# Substitutions in a minibinder against a Nocardioides heavy-metal-associated domain

The target is a heavy-metal-associated domain-containing protein from Nocardioides.

Target sequence: MCTSCNCSTAGTQTIDISTPEAAQTWSEEFTLTGVTCGGCAGNVTDAVTNVEGVDRAEVDVARSTLTVHAPSAVPREAIAAAVSAAGYGMG

Starting binder, 91 residues: SNSSSPKHLKITIPKNPEDAKGYTTTVKLNGVTLEGKFSEDGDKYIAEAFLYDKKGELLKLWIHKGKNPEKALKKFVEIMRDAGRAFLALQ

Computed backbone of the complex, before any changes:
Amino acid sequence: MCTSCNCSTAGTQTIDISTPEAAQTWSEEFTLTGVTCGGCAGNVTDAVTNVEGVDRAEVDVARSTLTVHAPSAVPREAIAAAVSAAGYGMG
Amino acid sequence: SNSSSPKHLKITIPKNPEDAKGYTTTVKLNGVTLEGKFSEDGDKYIAEAFLYDKKGELLKLWIHKGKNPEKALKKFVEIMRDAGRAFLALQ
């Protein structure tokens, strides 16, 4: 007898991606140099996410841009240092 | 944009960071691929999304890294929401 037939989906959430609303946060976009492929984008993004205060890093490969999100402003020099340490330029 | 049909994408993500470790998801439509990955590396949690074009080349990458598992999962949901919007825009 199955007295507790609560099935396995109870521990999940469903997100609806049609909604464009975003929380107010700091973000800034930077131009990258030397990022020409997905592996390069991964290296830069990984390095930038290690910077103190950075919540999220995004790289658009086709546009060679890095976007950084954080709860408050992150010094550009810290981001540039991380990008440079990964072997890439930031414009 | 044009008054195209409403585009919706629903993604199921574990609610508990413990259950989310090692979670991946892949959505393919019209040759475009969206991948999401939530993982643990040492004392940090990594939330990633990857958007690939019809040729299999990486278009955009989103990454969050952080030590707080519940915050990281929240950021993963936010990343998947943003990446999903970019994915739908390519349709």
């Amino acid at each position: 007898m199955c007295t507790s037939c609560n099935c396995s989906t109870a521990g999940t959430q469903t997100i609806d991606i049609s909604t464009p609303e975003a929380a107010q946060t700091w973000s800034e976009e930077f131009t990258l140099t030397g990022v020409t492929c997905g592996g390069c984008a991964g290296n830069v993004t990984d390095a930038v996410t290690n910077v103190e205060g950075v919540d999220r890093a995004e790289v658009d490969v086709a546009r060679s841009t890095l976007t950084v999100h954080a709860p408050s402003a992150v010094p550009r020099e810290a981001i540039a240092a991380a990008v440079s340490a990964a072997g890439y330029g930031m414009g | 944009s044009n008054s195209s049909s409403p585009k919706h994408l629903k993604i199921t993500i574990p609610k508990n960071p413990e259950d989310a470790k090692g979670y991946t998801t892949t959505v393919k439509l019209n040759g475009v691929t969206l991948e999401g990955k939530f993982s643990e590396d040492g004392d940090k949690y990594i939330a990633e999304a990857f958007l690939y074009d019809k040729k299999g080349e990486l278009l955009k990458l989103w990454i969050h890294k952080g030590k707080n598992p519940e915050k990281a999962l929240k950021k993963f949901v936010e990343i998947m929401r943003d990446a999903g919007r970019a994915f739908l825009a390519l349709q």

All structures and binding outcomes here are computed predictions, and none has been measured.

## Mutant 1

K to F at position 65 with R to M at position 85 is predicted to be a large step back from the parent, here the starting binder. In the parent, K65 on the binder's fifth strand reaches a target helix, making a salt bridge with D46, lying against T49 and hydrogen bonding to N50. Binder R85, on the helix, touches target P20. The mutant cannot be placed reliably on the target. Phenylalanine can make neither of the lysine's polar interactions, which is a plausible cause, although the methionine may contribute.

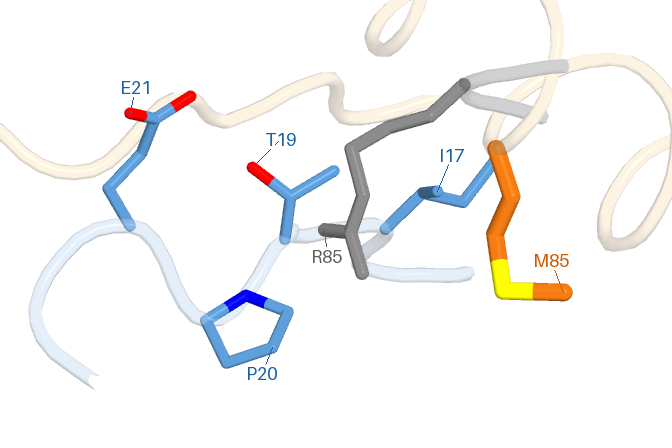
R to M at position 85 is shown near target I17, T19, P20 and E21, with the old side chain gray, the new one orange and target residues blue. In every panel, a dashed line is a polar contact in that particular model; a bond that most other predictions lack is treated as absent in the text.

## Mutant 2

For this binder, K to I at position 10 with H to M at position 64 greatly hinders predicted binding. K10, on the binder's first strand, rests against target T14, while H64 on the fifth strand touches target D55 and hydrogen bonds to its backbone. Methionine has no equivalent donor in its side chain, so that bond may matter. With no trustworthy model of the complex, we cannot tell which substitution does the damage.

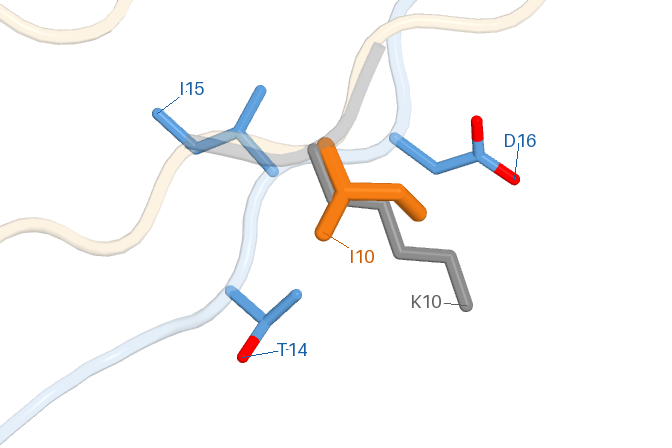
K to I at position 10 is shown with target T14, I15 and D16.

## Mutant 3

Following R to A at position 85 and A to E at position 89, the binder is expected to hold the target more tightly. Both sites are on the binder's helix. Alanine still touches target P20, so that contact does not need arginine's length or charge, and position 89 has no consistent partner before or after. Elsewhere, binder L61 gains contact with target V59, and binder R81 loses a hydrogen bond to the backbone of target D16. A small residue may fit more comfortably against the target's loop, but the contacts do not clearly explain the gain. This mutant becomes the parent.

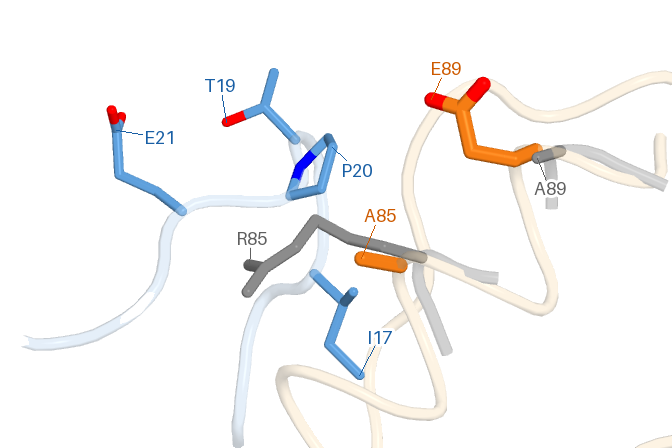
R to A at position 85 and A to E at position 89 are shown with target I17, T19, P20 and E21.

## Mutant 4

Upon L to Y at position 9 and L to P at position 61, the complex is predicted to form far less readily. Both binder leucines combine backbone pairing with side-chain contact. L9 pairs with and leans on target I17, and L61 pairs with target V59 while touching A41, T45 and V59. No dependable binding mode emerges for the mutant. Proline lacks an amide hydrogen and fits poorly in a paired strand, making it the natural suspect, though tyrosine could also crowd target I17.

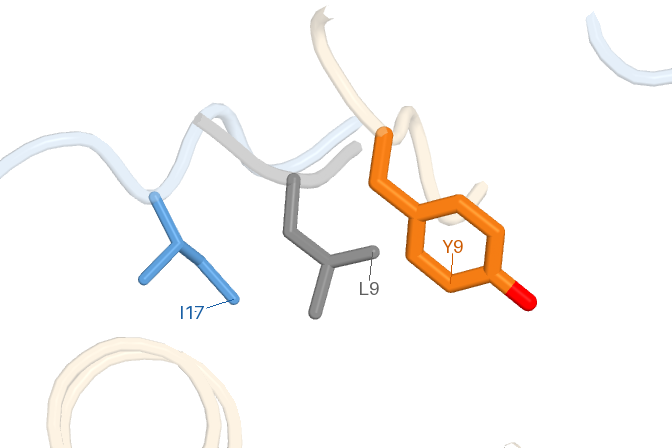
L to Y at position 9 is shown beside target I17, with the mutant laid onto the parent's pose.

## Mutant 5

With I to Y at position 63 and D to K at position 82, predicted affinity falls sharply. Binder I63 pairs through its backbone with target A57 and lies against T45 and T49 on the target helix. Binder D82 makes a salt bridge with target R56, despite sitting near target E58. The mutant has no convincing placement. A rigid ring may fit badly against the helix, and lysine puts a positive charge where R56 had an acidic partner. Either could be enough.

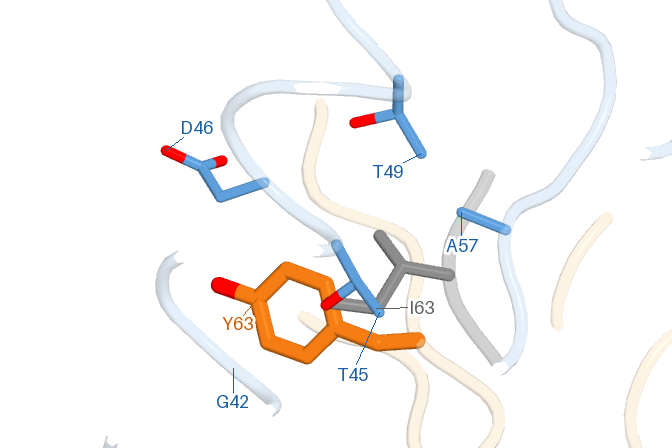
I to Y at position 63 is shown with target G42, T45, D46, T49 and A57.

## Mutant 6

K to H at position 75 with D to E at position 82 is a predicted regression from the parent. On the binder's helix, H75 touches target D55 and R56 but loses the lysine's salt bridge to D55. E82 keeps both the bridge to target R56 and the proximity to target E58. Contacts also shift along the binder's strands, where K60 and L61 lose some side-chain contact. Since histidine is mostly neutral, the missing charge pair is a reasonable explanation, though the longer acid is not cleared.

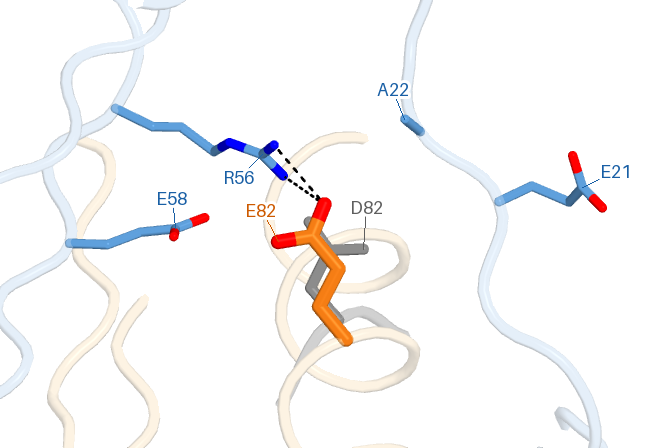
D to E at position 82 is shown with target E21, A22, R56 and E58.

## Mutant 7

For this binder, L to S at position 61 with G to M at position 84 severely impairs predicted binding, and the complex cannot be modelled with confidence. Serine can still pair through its backbone, but it is too small and polar to replace leucine against target A41, T45 and V59. G84, on the binder's helix, only grazes target I17, and a methionine there may not have room. Lost hydrophobic contact and new crowding are both possible.

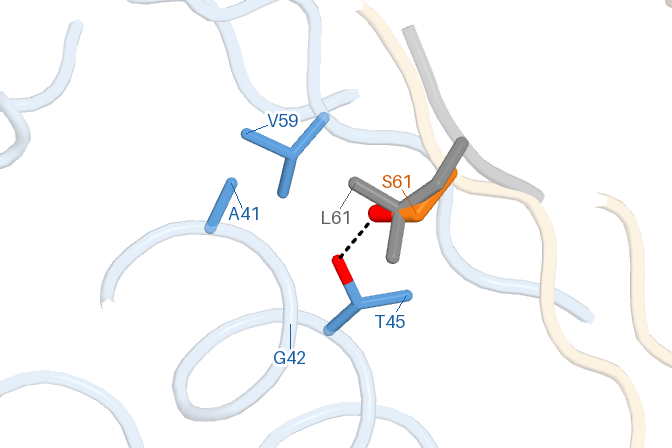
L to S at position 61 is shown with target A41, G42, T45 and V59.

## Mutant 8

Following K to F at position 60 and K to Y at position 65, the binder is expected to bind far less tightly. Both lysines are on the fifth strand and face acids. K60 lies along target E58 and D60 with a salt bridge to E58, and K65 bridges to target D46 beside T49. The mutant's position on the target is left unresolved. As in mutant 1, an aromatic residue at 65 accompanies a large loss, suggesting that this surface prefers a positive charge, although neither mutant tests that position alone.

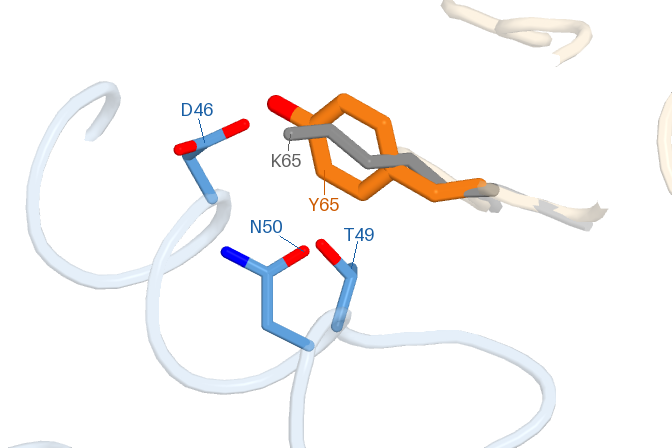
K to Y at position 65 is shown with target D46, T49 and N50, with the mutant laid onto the parent's pose.

## Mutant 9

Upon I to V at position 13 and I to R at position 63, the complex is predicted to form more readily. Binder V13 keeps its backbone pairing with target Q13 and its contact with I15, and now also lies against Q13. Binder R63 preserves the pairing with target A57 and the contacts with T45 and T49, while adding hydrogen bonds to T45 and the backbone of G42. Arginine's flexible stem can plausibly stand in for isoleucine while its tip reaches polar groups, a fit that the tyrosine of mutant 5 may not achieve. A few contacts are lost elsewhere, and both substitutions are carried forward.

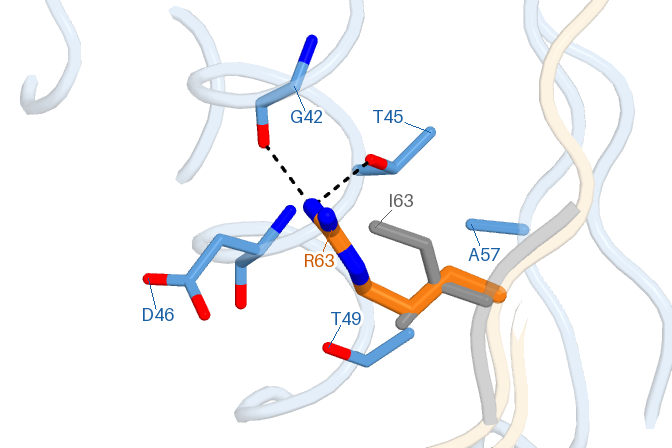
I to R at position 63 is shown with target G42, T45, D46, T49 and A57.

## Mutant 10

With V to I at position 13 and E to D at position 57, predicted affinity rises. The restored isoleucine keeps the backbone pairing with target Q13 but lacks valine's side-chain contacts with Q13 and I15. Position 57, in a binder loop, has no stable partner either way. Among other shifts, binder L9 gains a backbone hydrogen bond to target S18, and binder M80 meets target I17. The substituted residues' own contacts do not explain the gain, but valine at 13 is evidently dispensable. This mutant is the new parent.

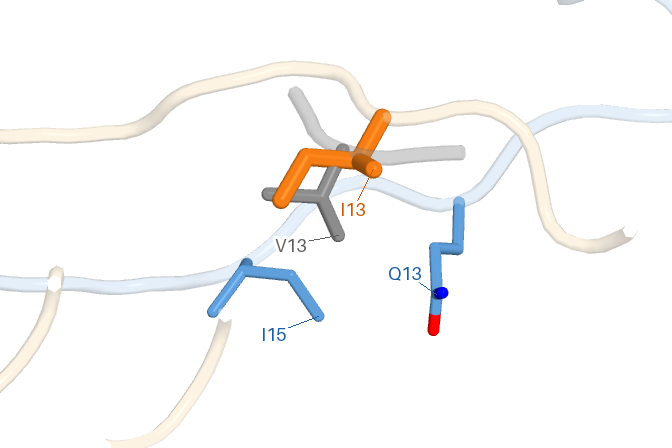
V to I at position 13 is shown with target Q13 and I15.

## Mutant 11

T to V at position 12 with R to F at position 81 ranks below the parent in predicted binding. On the binder's first strand, valine keeps the contact with the target's own T12. The larger change is on the binder's helix, where R81 touches target I17, hydrogen bonds to the side chain and backbone of T19, and makes a salt bridge with E21. Phenylalanine lies against target I17, P20 and E21 but makes none of those polar bonds. Nonpolar contact seems a poor exchange for them on this loop, so the parent stays.

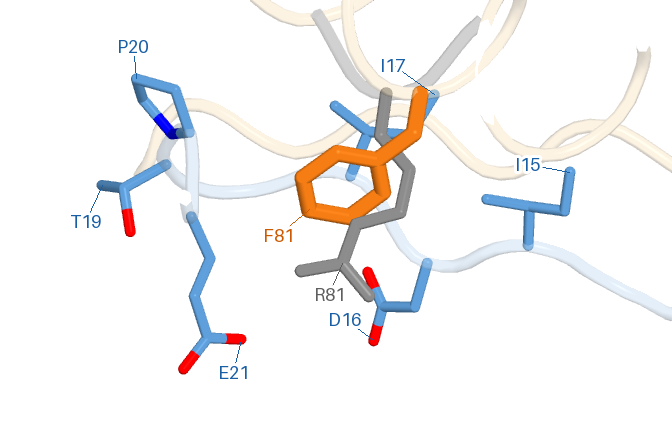
R to F at position 81 is shown with target I15, D16, I17, T19, P20 and E21.

## Mutant 12

For this binder, I to T at position 13 with K to H at position 60 weakens predicted binding. Binder T13 retains the backbone pairing with target Q13, adds a hydrogen bond to it and touches target I15. Binder H60 contacts target V59 and D60, but offers E58 a hydrogen bond in place of the salt bridge. The parent's contacts from L9 to target S18 and from M80 to target I17 also disappear. Losing a charge beside the target's acids may outweigh the new bonds, though a polar residue at 13 could carry its own cost.

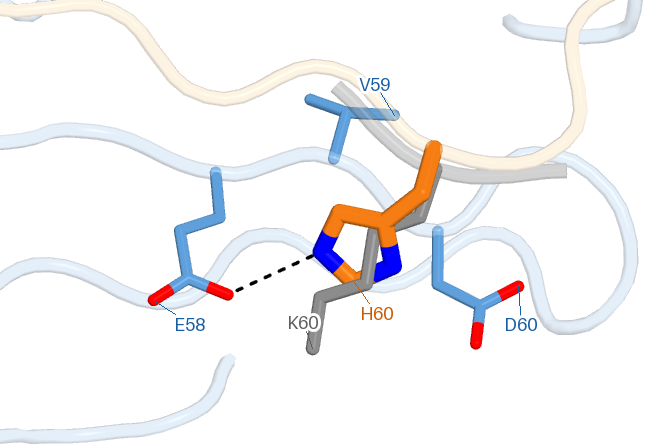
K to H at position 60 is shown with target E58, V59 and D60.

## Mutant 13

Following K to E at position 15 and A to K at position 85, the binder is expected to bind less tightly. E15, in the loop after the binder's first strand, keeps lysine's backbone bond to target G11 and its contacts with G11, T12 and Q13, so the contacts show no direct cost of reversing the charge. Binder K85 touches target T19 but no longer P20, and nearby M80 and R81 both lose contact with target I17. Together with mutant 3, this suggests that a long side chain at 85 disturbs the seating of the binder's helix.

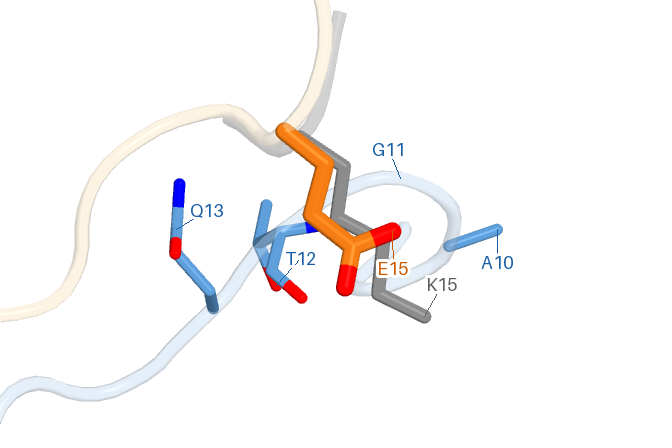
K to E at position 15 is shown with target A10, G11, T12 and Q13.

## Mutant 14

Upon T to N at position 12 and L to K at position 59, the complex is predicted to form less readily. Binder N12 trades contact with target T12 for a hydrogen bond to target T14. Binder K59 keeps the backbone pairing with target V61, which is all that leucine supplied directly. Binder M80 and R81 again lose target I17, although L88 gains it. Asparagine generally suits a strand less well than threonine, but the local contacts offer no clear cause.

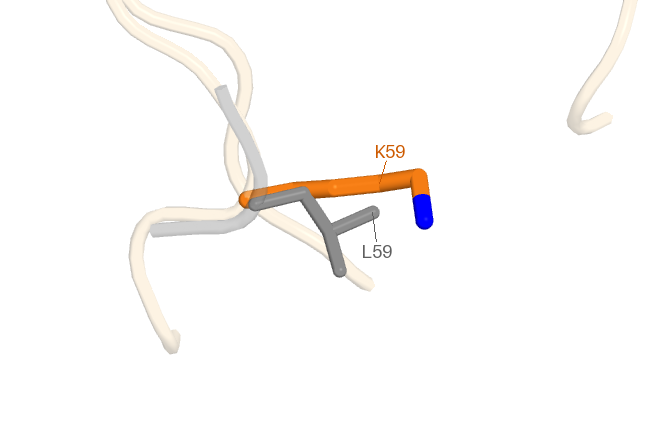
L to K at position 59 is shown, with no target residue close enough to be drawn.

## Mutant 15

With K to Y at position 10 and K to R at position 15, predicted affinity rises. Binder Y10 extends over target D16 as well as T14. Binder R15 keeps lysine's interactions with target G11, T12 and Q13 and adds a hydrogen bond to the backbone of T12. Between them, binder T12 gains a hydrogen bond to target T14 and binder I13 settles against target Q13, while binder R81 loses its bonds to target T19. A broad ring and an extra donor plausibly reinforce the strand pairing from both ends, though their shares cannot be separated. This mutant becomes the parent.

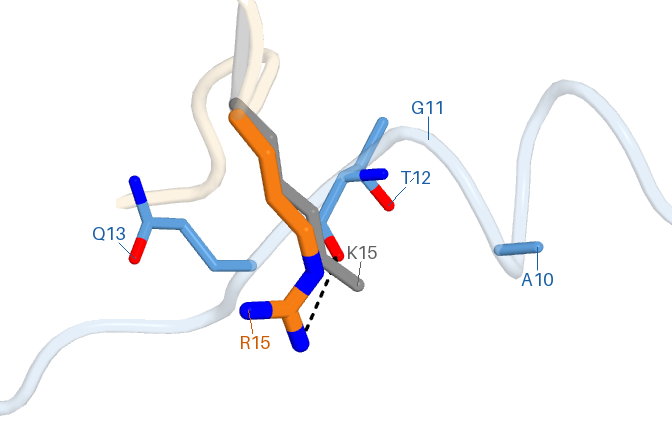
K to R at position 15 is shown with target A10, G11, T12 and Q13.

## Mutant 16

L to F at position 61 with R to Q at position 81 is a large predicted regression. Binder F61 keeps the pairing with target V59 and the contacts with A41 and T45, and also reaches G42. Binder Q81 still touches target I17 but loses the salt bridge to E21. Elsewhere, binder R63 gains a bridge to target D46, and binder K60 lies less closely against target E58. The ring may be too bulky beside the target helix, and the lost charge echoes mutant 11, but these modest contact changes do not fully explain so large a drop.

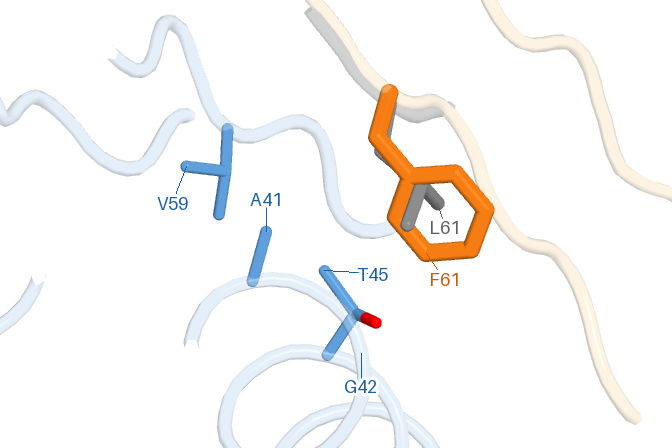
L to F at position 61 is shown with target A41, G42, T45 and V59.

## Mutant 17

For this binder, H to Y at position 64 with K to T at position 65 hinders predicted binding. Binder Y64 lies against target D55 without histidine's hydrogen bond to its backbone. Binder T65 hydrogen bonds to target T49 but gives up the salt bridge to D46 and the bond to N50. Binder K44 picks up target N50, apparently without making up the difference. Threonine is probably too short, as well as uncharged, to do the lysine's job, and the parent is retained.

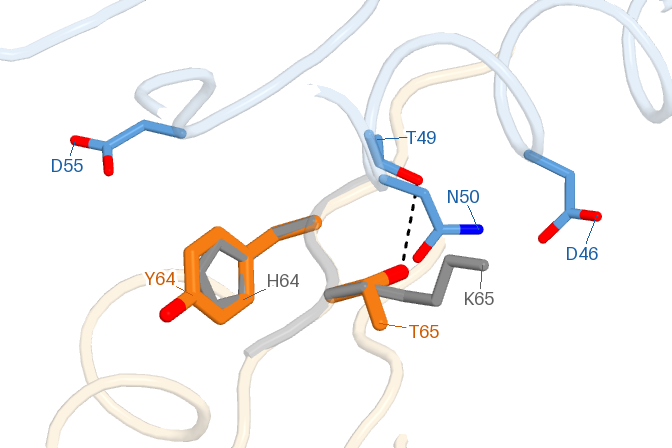
K to T at position 65 and H to Y at position 64 are shown with target D46, T49, N50 and D55.

## The final design and what the target wants

The best design is mutant 15, which ranks far above the starting binder and has a confidently predicted interface. It carries Y10, R15, D57, R63, A85 and E89, with position 13 back at its original isoleucine.

Final sequence: SNSSSPKHLYITIPRNPEDAKGYTTTVKLNGVTLEGKFSEDGDKYIAEAFLYDKKGDLLKLWRHKGKNPEKALKKFVEIMRDAGAAFLELQ

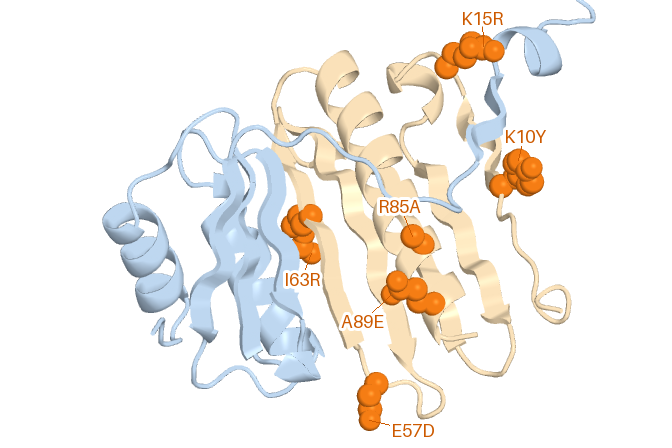
The final complex is shown with the target pale blue, the binder pale orange and the side chains that differ from the start as orange spheres.

Because substitutions came in pairs, the preferences of individual positions are inferences. The predictions favor a binder that pairs its backbone along two stretches of the target. Binder positions 9, 11, 13 and 15 meet target I17, I15, Q13 and G11, while binder positions 59, 61 and 63 meet target V61, V59 and A57. The first stretch does best with tyrosine at 10, arginine at 15 and a branched hydrophobic residue at 13. The second favors leucine at 61, where proline, serine and phenylalanine all accompany large losses, and a flexible arginine at 63 that bonds to the target helix.

Around these strands, the predictions favor matched charges: binder K60 with target E58, K65 with D46, K71 and K75 with D55, R81 with E21, and D82 with R56. Binder H64 is worth keeping for its hydrogen bond to the target backbone, and position 85 does best with a small residue against target T19 and P20. The models argue against bulk at 61, long side chains at 85 and, above all, trading a salt bridge for an aromatic ring or a neutral polar group.